# Tuning a nanobody against a bacterial DUF393 protein

The starting design was a 120-residue nanobody modelled against a bacterial DUF393 domain-containing protein, with its CDR3 loop lying along one of the target's strands. Every structure and every effect on binding described here was computed, not measured in an experiment.

Target sequence: MKPIQIFFYGNYLDYRLEITFYQRLKQKTPIKWIDISLRPDLLKIINKSTQEAQKTLFALDQNETLYEGLDAFCLIWETIQWLSWIPKLVRLPLVYQSCWIVYTISANMRFRLYRLRKKNHQND

Starting nanobody: EVQLVESGGGLVQPGGSLRLSCTTSTSVSGFNNTGWYRQAPGKQRELVASINSGGSIEYADSMKGRFTISRDNARNTVFLEMNNLTTEDTAVYYCNAIRRLGPRRYKIYWGQGTQVTVSS

Here is the predicted structure of the unmutated complex.
Amino acid sequence: MKPIQIFFYGNYLDYRLEITFYQRLKQKTPIKWIDISLRPDLLKIINKSTQEAQKTLFALDQNETLYEGLDAFCLIWETIQWLSWIPKLVRLPLVYQSCWIVYTISANMRFRLYRLRKKNHQND
Amino acid sequence: EVQLVESGGGLVQPGGSLRLSCTTSTSVSGFNNTGWYRQAPGKQRELVASINSGGSIEYADSMKGRFTISRDNARNTVFLEMNNLTTEDTAVYYCNAIRRLGPRRYKIYWGQGTQVTVSS
């Protein structure tokens, strides 16, 4: 069975913890986890930049459909047996819009904090 | 239903040139990106060149100056002109296209690939 592919920026601790948690759960379909902080060359296959991948998560399904952000997480949740009910709730009217706003704010905050941390470390 | 058909591969001597063609079953102007990738035996597939809908072109660093990507919207064809080939360019070359389905969804298409062999 062809795995889904998840492109994530592994320098974010919250991503590493979350992905480790998902890896312990039963998966309906194999998941290939791609840390683009180690393999930024693989982003070219989906035609995305490193900066875009630092802002949000990308997921490629078995049909070569690429999802970003909240939709990428929904793909992960659909694949994990115990979490497959979550996308059904997220896709309800108004719920999706609310979740997307929260996700977007969180993703932008994570990206800005990462850049500030990298800049301070580089100046030291 | 979208199909990408590569042609123009084959055997060539070092220093030679080849022109690869990729014909799409739908309008090539409808893709956000089209391009060429290659995969040598035992290696991961890598970008060679791509062209976006606005005409911006990206080349892999090692291919700059030797390879040229172009697009013919009337023929729904994307070309890769490869010059000054070396044995290290031996690989299967794949046509790639990306179409935006929605604000956060994209579809990626691949051709079957065409073999390019550079040998004496």
């Amino acid at each position: 069975m062809k795995p889904i592919q998840i492109f994530f920026y592994g320098n974010y601790l919250d991503y590493r913890l979350e992905i480790t948690f998902y890896q312990r759960l039963k998966q309906k379909t194999p998941i290939k986890w791609i840390d683009i902080s180690l393999r930024p060359d693989l982003l070219k296959i989906i035609n995305k930049s490193t900066q875009e991948a630092q802002k949000t998560l990308f997921a490629l399904d078995q049909n070569e459909t690429l999802y970003e952000g909240l939709d990428a997480f929904c793909l992960i949740w659909e694949t994990i047996q115990w979490l497959s009910w979550i996308p059904k709730l997220v896709r309800l009217p108004l719920v999706y819009q609310s979740c997307w706003i929260v996700y977007t704010i969180s993703a932008n905050m994570r990206f800005r904090l990462y850049r500030l941390r990298k800049k301070n470390h580089q100046n030291d | 239903e979208v199909q990408l058909v590569e042609s123009g591969g084959g055997l060539v001597q070092p220093g030679g040139s080849l022109r690869l063609s990729c014909t799409t079953s739908t309008s090539v102007s409808g893709f956000n990106n089209t391009g060429w990738y290659r995969q040598a035996p035992g290696k991961q597939r890598e970008l060679v060149a791509s062209i976006n809908s606005g005409g911006s072109i990206e080349y892999a660093d090692s291919m700059k100056g030797r390879f040229t990507i172009s697009r013919d919207n009337a023929r729904n064809t994307v070309f890769l002109e490869m010059n000054n080939l070396t044995t290290e360019d031996t690989a299967v070359y794949y046509c790639n296209a990306i179409r935006r389905l929605g604000p956060r969804r994209y579809k990626i298409y691949w051709g079957q690939g065409t073999q390019v062999t550079v040998s004496s």

Residues are numbered sequentially along each chain, not by an antibody scheme. In CDR3, R104, Y106 and I108 made backbone hydrogen bonds with target E68, L66 and E64, respectively. At a second patch, the nanobody's Y37, L47 and E58 gathered around target K44, while its N33 and I98 rested against target N47.

Each variant was built on the best design so far, called the parent, and compared with it. All mutations were in the nanobody.

## R105→Y

R105, in CDR3, lay against target Y67. The change to tyrosine seemed to hurt predicted binding badly. The nanobody could no longer be placed reliably, so there were no new contacts to inspect. A rigid ring may fit poorly where a flexible chain had been.

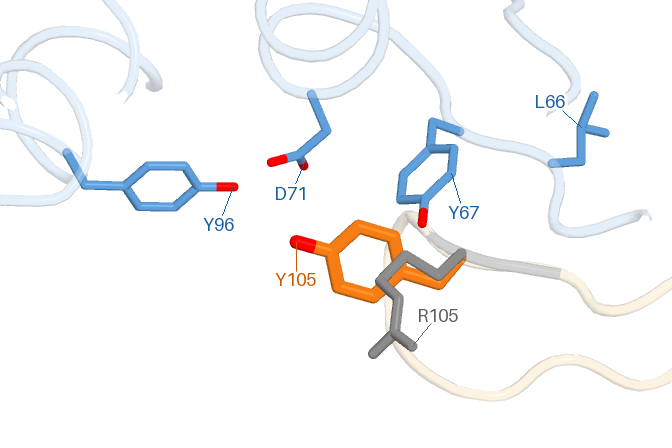
R105→Y with target L66, Y67, D71 and Y96, showing the old side chain in gray, the new one in orange and target residues in blue. The close-ups each come from a single predicted structure, whose polar contacts are dashed; the text follows the consensus of the predictions, so the two can differ.

## L101→F/R105→Y

This variant paired the same tyrosine with a mutation at CDR3's L101, which only grazed target T65. Placed in the parent, the pair shifted modelled binding very unfavorably. Again no dependable complex emerged, so phenylalanine evidently did not rescue the tyrosine.

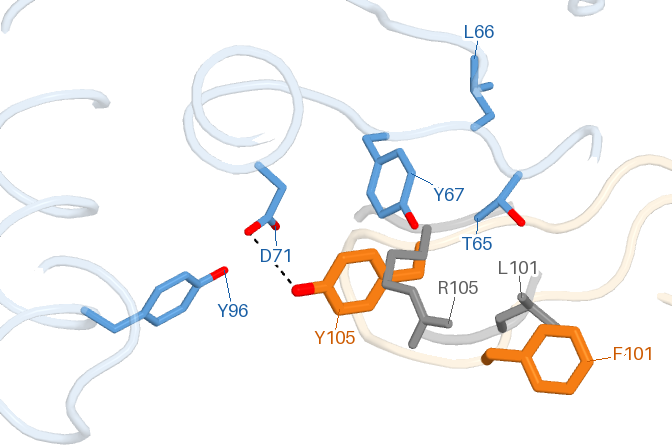
L101→F/R105→Y with target T65, L66, Y67, D71 and Y96.

## R104→H

Here the mutation fell on R104, which formed a salt bridge with target D71, hydrogen-bonded to Y96 and leaned on E68, Y96 and W100. Predicted binding was greatly enhanced, and this variant became the parent.

Histidine kept the backbone bond to E68, added another hydrogen bond to it, and stayed against E68 and W100. The D71 and Y96 contacts disappeared. A compact ring may suit this spot well enough to outweigh a lost salt bridge.

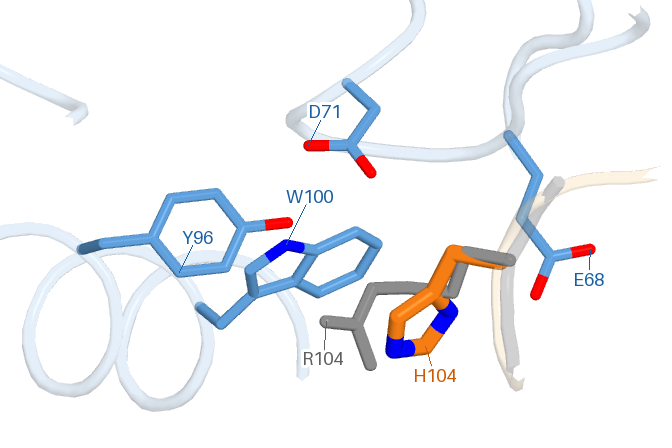
R104→H with target E68, D71, Y96 and W100.

## N33→S/I108→H

Consider CDR1's N33, which hydrogen-bonded to target N47, and CDR3's I108, which sat against target I46. With serine and histidine in their places, predicted affinity was lowered.

S33 hardly reached N47. H108 kept the backbone bond and touched I46 and E64, and nanobody W110 gained a hydrogen bond to E64. Either the lost N47 bond or a polar ring beside hydrophobic I46 could have been responsible.

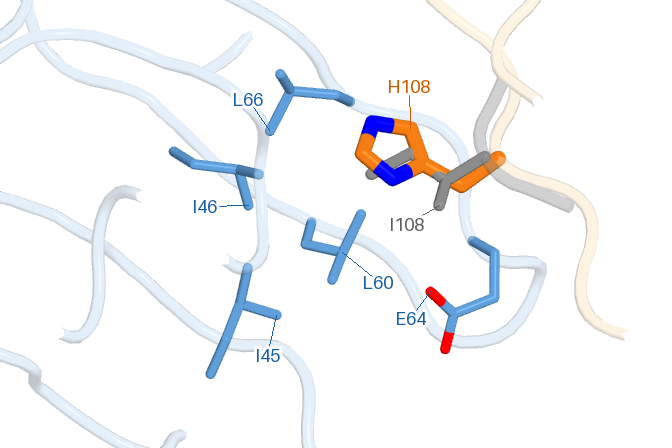
I108→H with target I45, I46, L60, E64 and L66.

## N33→D/K107→G

N33 bonded to target N47, and CDR3's K107 to the backbone of target N63. The prediction for replacing both was severely impaired binding, with no trustworthy placement. Glycine may have loosened the CDR3 strand, but its effect could not be separated from that of the new charge at 33.

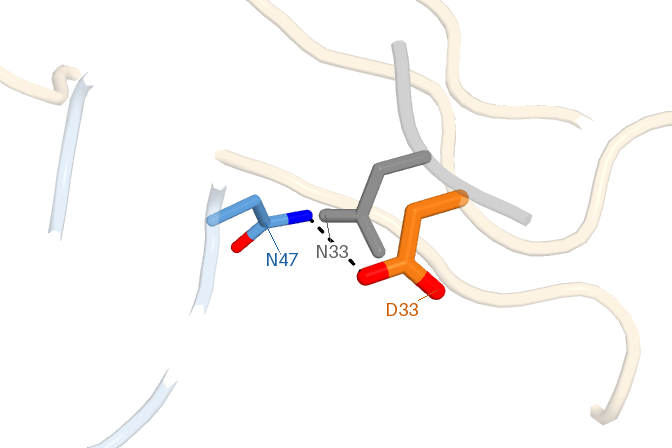
N33→D with target N47.

## I98→L/I108→E

These CDR3 isoleucines touched target N47 and I46, respectively. Changing them appeared to do heavy damage to computed binding, and the complex's geometry became uncertain. A charge beside I46 could be costly, though the leucine may also have contributed.

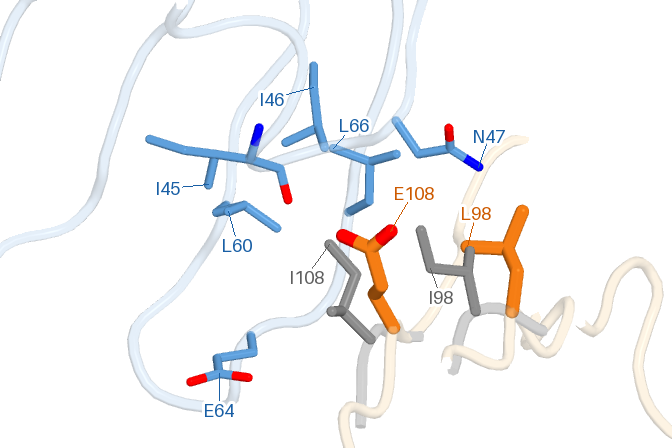
I98→L/I108→E with target I45, I46, N47, L60, E64 and L66.

## H104→N

The parent's H104 hydrogen-bonded to target E68 and rested on W100. Putting asparagine there shifted predicted binding unfavorably. N104 retained the backbone bond and touched E68 and D71, but lost W100 and the extra E68 bond. A small amide probably could not cover the surface that the ring had.

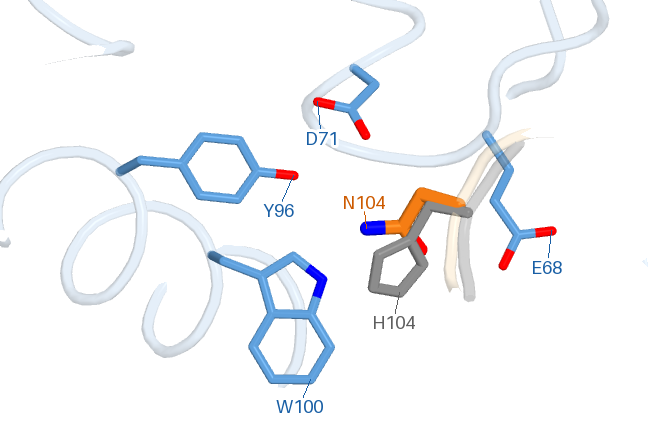
H104→N with target E68, D71, Y96 and W100.

## K107→N

Here K107, with its bond to the backbone of target N63, was mutated alone. Modelled binding was sharply diminished, and no reliable arrangement was found. Asparagine might be too short for this position, though there were no contacts to confirm that.

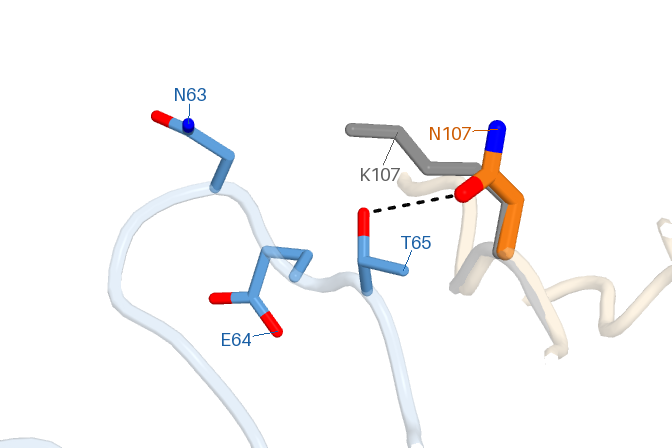
K107→N with target N63, E64 and T65.

## H104→Y

Consider tyrosine in place of H104, the ring against target E68 and W100. Expected affinity was neither clearly raised nor lowered, and histidine stayed. Y104 touched both residues and kept the backbone bond, but lacked the extra hydrogen bond. That suggests ring packing mattered more than the extra bond.

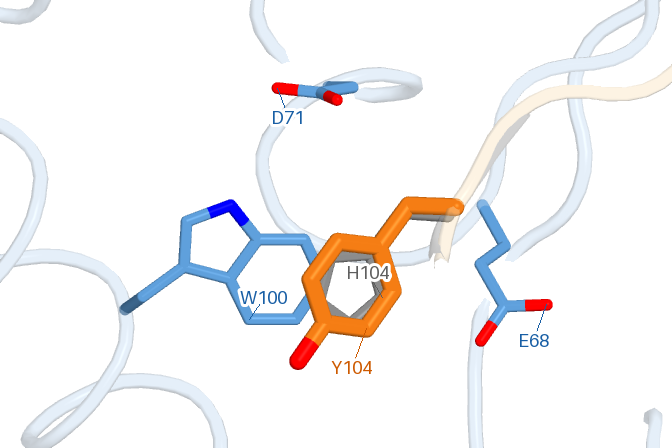
H104→Y with target E68, D71 and W100.

## K107→Q/I108→L

K107 bonded to target N63, while I108's side chain met target I46. The computed result for this pair was improved binding, and both mutations were carried forward.

Q107 hydrogen-bonded to the backbones of N63 and E64 and to T65, which it also lay against. L108 kept I46 and the backbone pairing while adding packing with L60 and E64. Richer hydrogen bonding, a better hydrophobic fit or both could explain the gain.

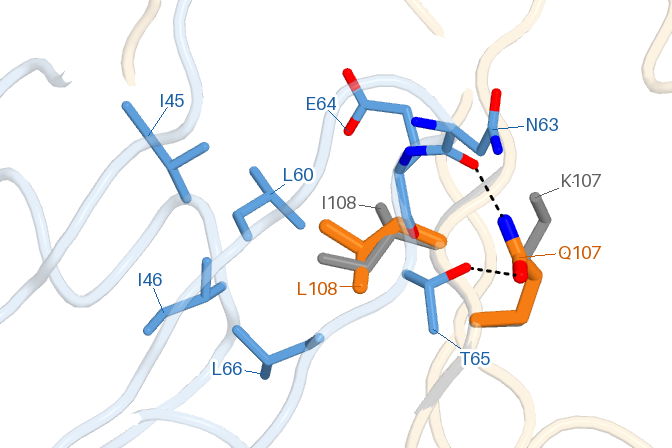
K107→Q/I108→L with target I45, I46, L60, N63, E64, T65 and L66.

## R105→K

R105 still rested on target Y67. Switching to lysine seemed to do little to predicted binding, so the parent stood. K105 touched T65 as well as Y67, and one long, positive side chain apparently served as well as another.

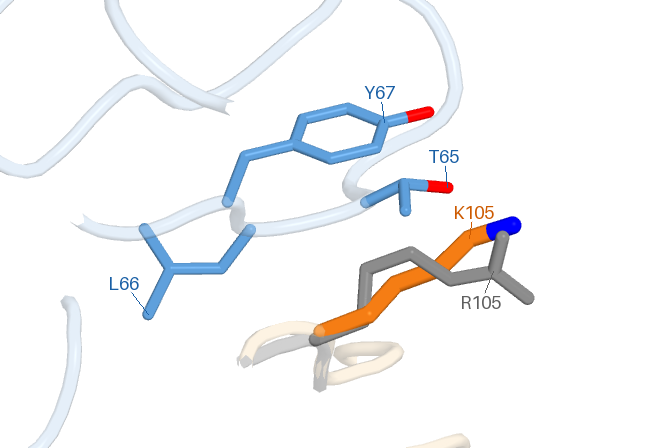
R105→K with target T65, L66 and Y67.

## I98→V/R105→K

I98 contacted target N47, and R105 target Y67. Introduced together, valine and lysine left modelled binding about where it was, and neither was kept. K105 again reached T65 and Y67, while V98 had no lasting target contact. Direct contact from position 98 therefore looked dispensable.

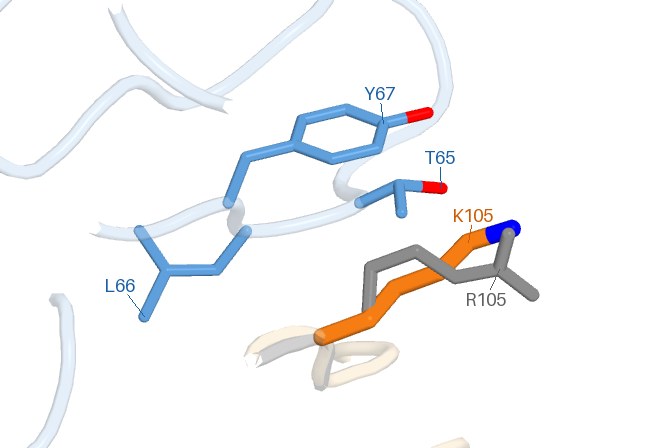
R105→K, one mutation of the pair, with target T65, L66 and Y67.

## I98→L

Here I98, beside target N47, was changed to leucine on its own. Predicted binding was greatly diminished.

L98 touched both I46 and N47, but other contacts vanished: nanobody N33's bond to N47, Y37's packing with K44 and L108's with I46. Isoleucine and valine branch at the beta carbon, whereas leucine branches farther out, and that shape may have pushed its neighbors out of place.

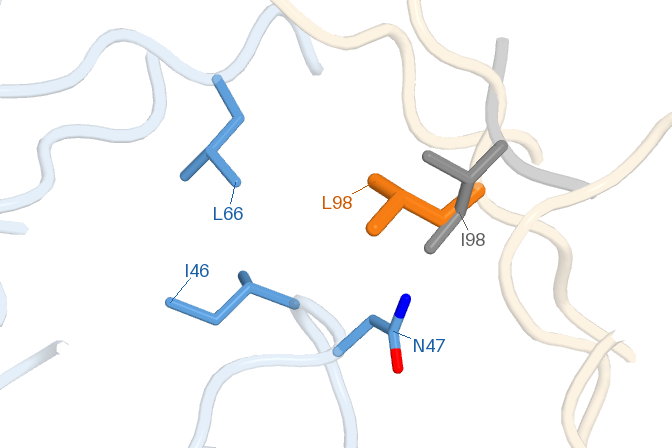
I98→L with target I46, N47 and L66.

## Y106→W

Consider CDR3's Y106, which hydrogen-bonded to target K48 and lay against K48 and L66. With tryptophan there, predicted affinity was raised, making this the new parent.

W106 kept that packing and the backbone bond to L66, and extended to F58 and E68. The K48 hydrogen bond was lost, as was nanobody N33's bond to N47. The larger ring's coverage likely more than repaid those losses.

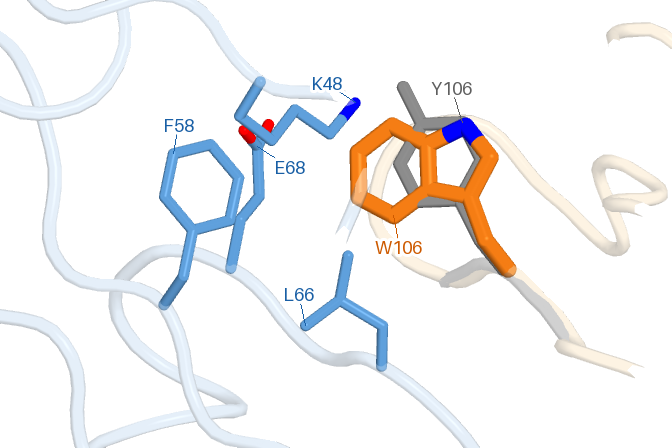
Y106→W with target K48, F58, L66 and E68.

## H104→L/R105→V

H104 engaged target E68 and W100, and R105 target Y67. The prediction for two aliphatic replacements was impaired binding.

L104 touched E68, D71 and W100 without histidine's extra hydrogen bond, and V105 still met Y67. Nanobody W106 lost target F58, although N33, Q107 and L108 regained contacts. Losing the ring, the charge or the F58 contact might each have mattered.

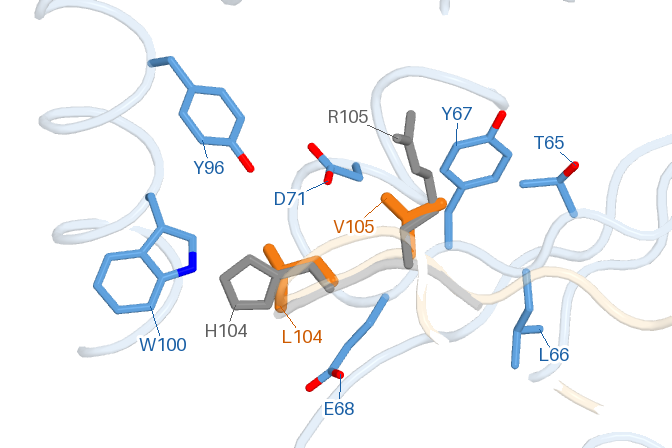
H104→L/R105→V with target T65, L66, Y67, E68, D71, Y96 and W100.

## N52→E

N52, in CDR2, made no persistent contact with the target. Glutamate seemed to do essentially nothing to computed binding and was not adopted. It too stayed clear of the target, which probably explains the result, even though nanobody N33 regained its N47 bond and Q107 its T65 packing.

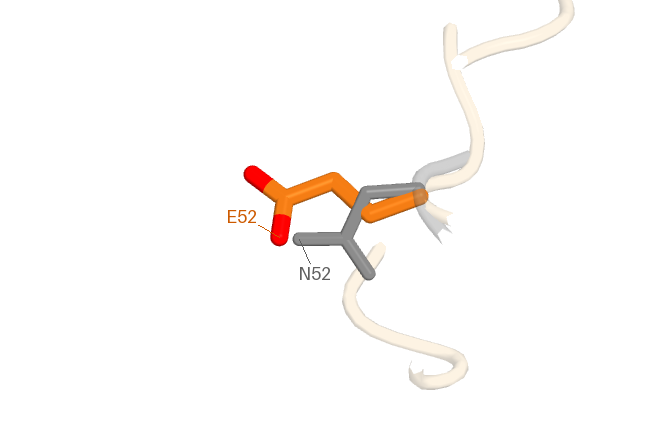
N52→E, with no target residue near enough to draw.

## N32→E

CDR1's N32 also lacked a stable target contact. Placing glutamate there left predicted binding roughly unchanged, and the parent was retained. E32 only brushed target K48, apparently too lightly to benefit from the opposite charge, while nanobody Q107 again settled against T65.

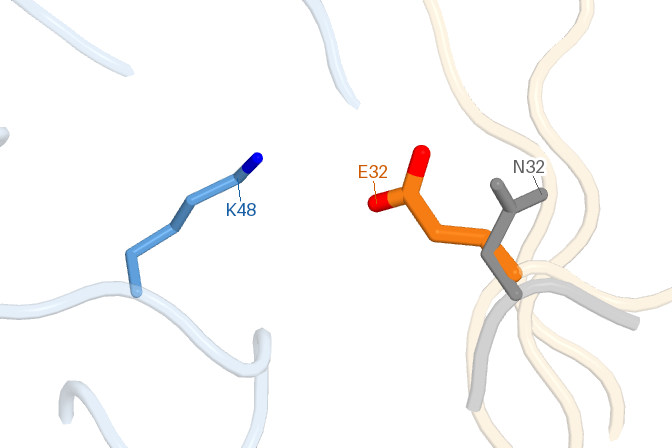
N32→E with target K48.

## The final design

The best design carried R104→H/Y106→W/K107→Q/I108→L. It was predicted to bind far better than the start, with a confidently modelled interface.

Final sequence: EVQLVESGGGLVQPGGSLRLSCTTSTSVSGFNNTGWYRQAPGKQRELVASINSGGSIEYADSMKGRFTISRDNARNTVFLEMNNLTTEDTAVYYCNAIRRLGPHRWQLYWGQGTQVTVSS

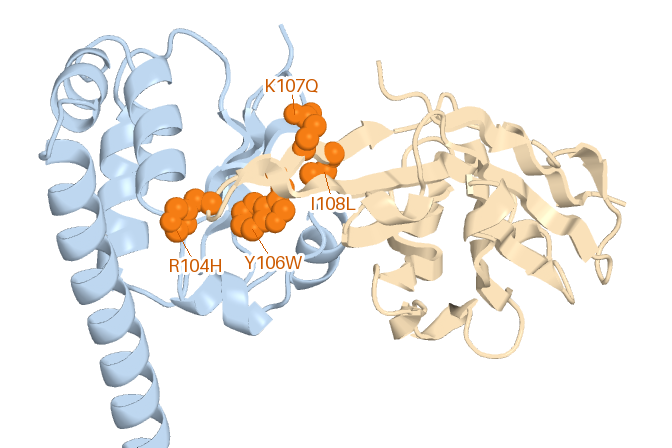
The final complex, with the target in pale blue, the nanobody in pale orange and the side chains that differ from the start as orange spheres.

## What this target wants

The predictions favor a CDR3 strand whose positions 104, 106 and 108 pair with the backbone of target E68, L66 and E64. They prefer a histidine or tyrosine ring at 104, arginine or lysine at 105, and tryptophan at 106 to reach target F58. Glutamine at 107 and leucine at 108 are favored as a pair. At the second patch, beta-branched isoleucine or valine suits position 98. Nanobody Y37, L47 and E58 held target K44, but alternatives there went untested.

The predictions argue against tyrosine at 105, leucine at 98 and asparagine at 104 or 107. Replacing N33, or putting polar residues at 108, glycine at 107 or aliphatic residues at 104 and 105, also looks risky, though these were tried only in pairs. Glutamate at the outlying positions 32 or 52 offers no predicted advantage.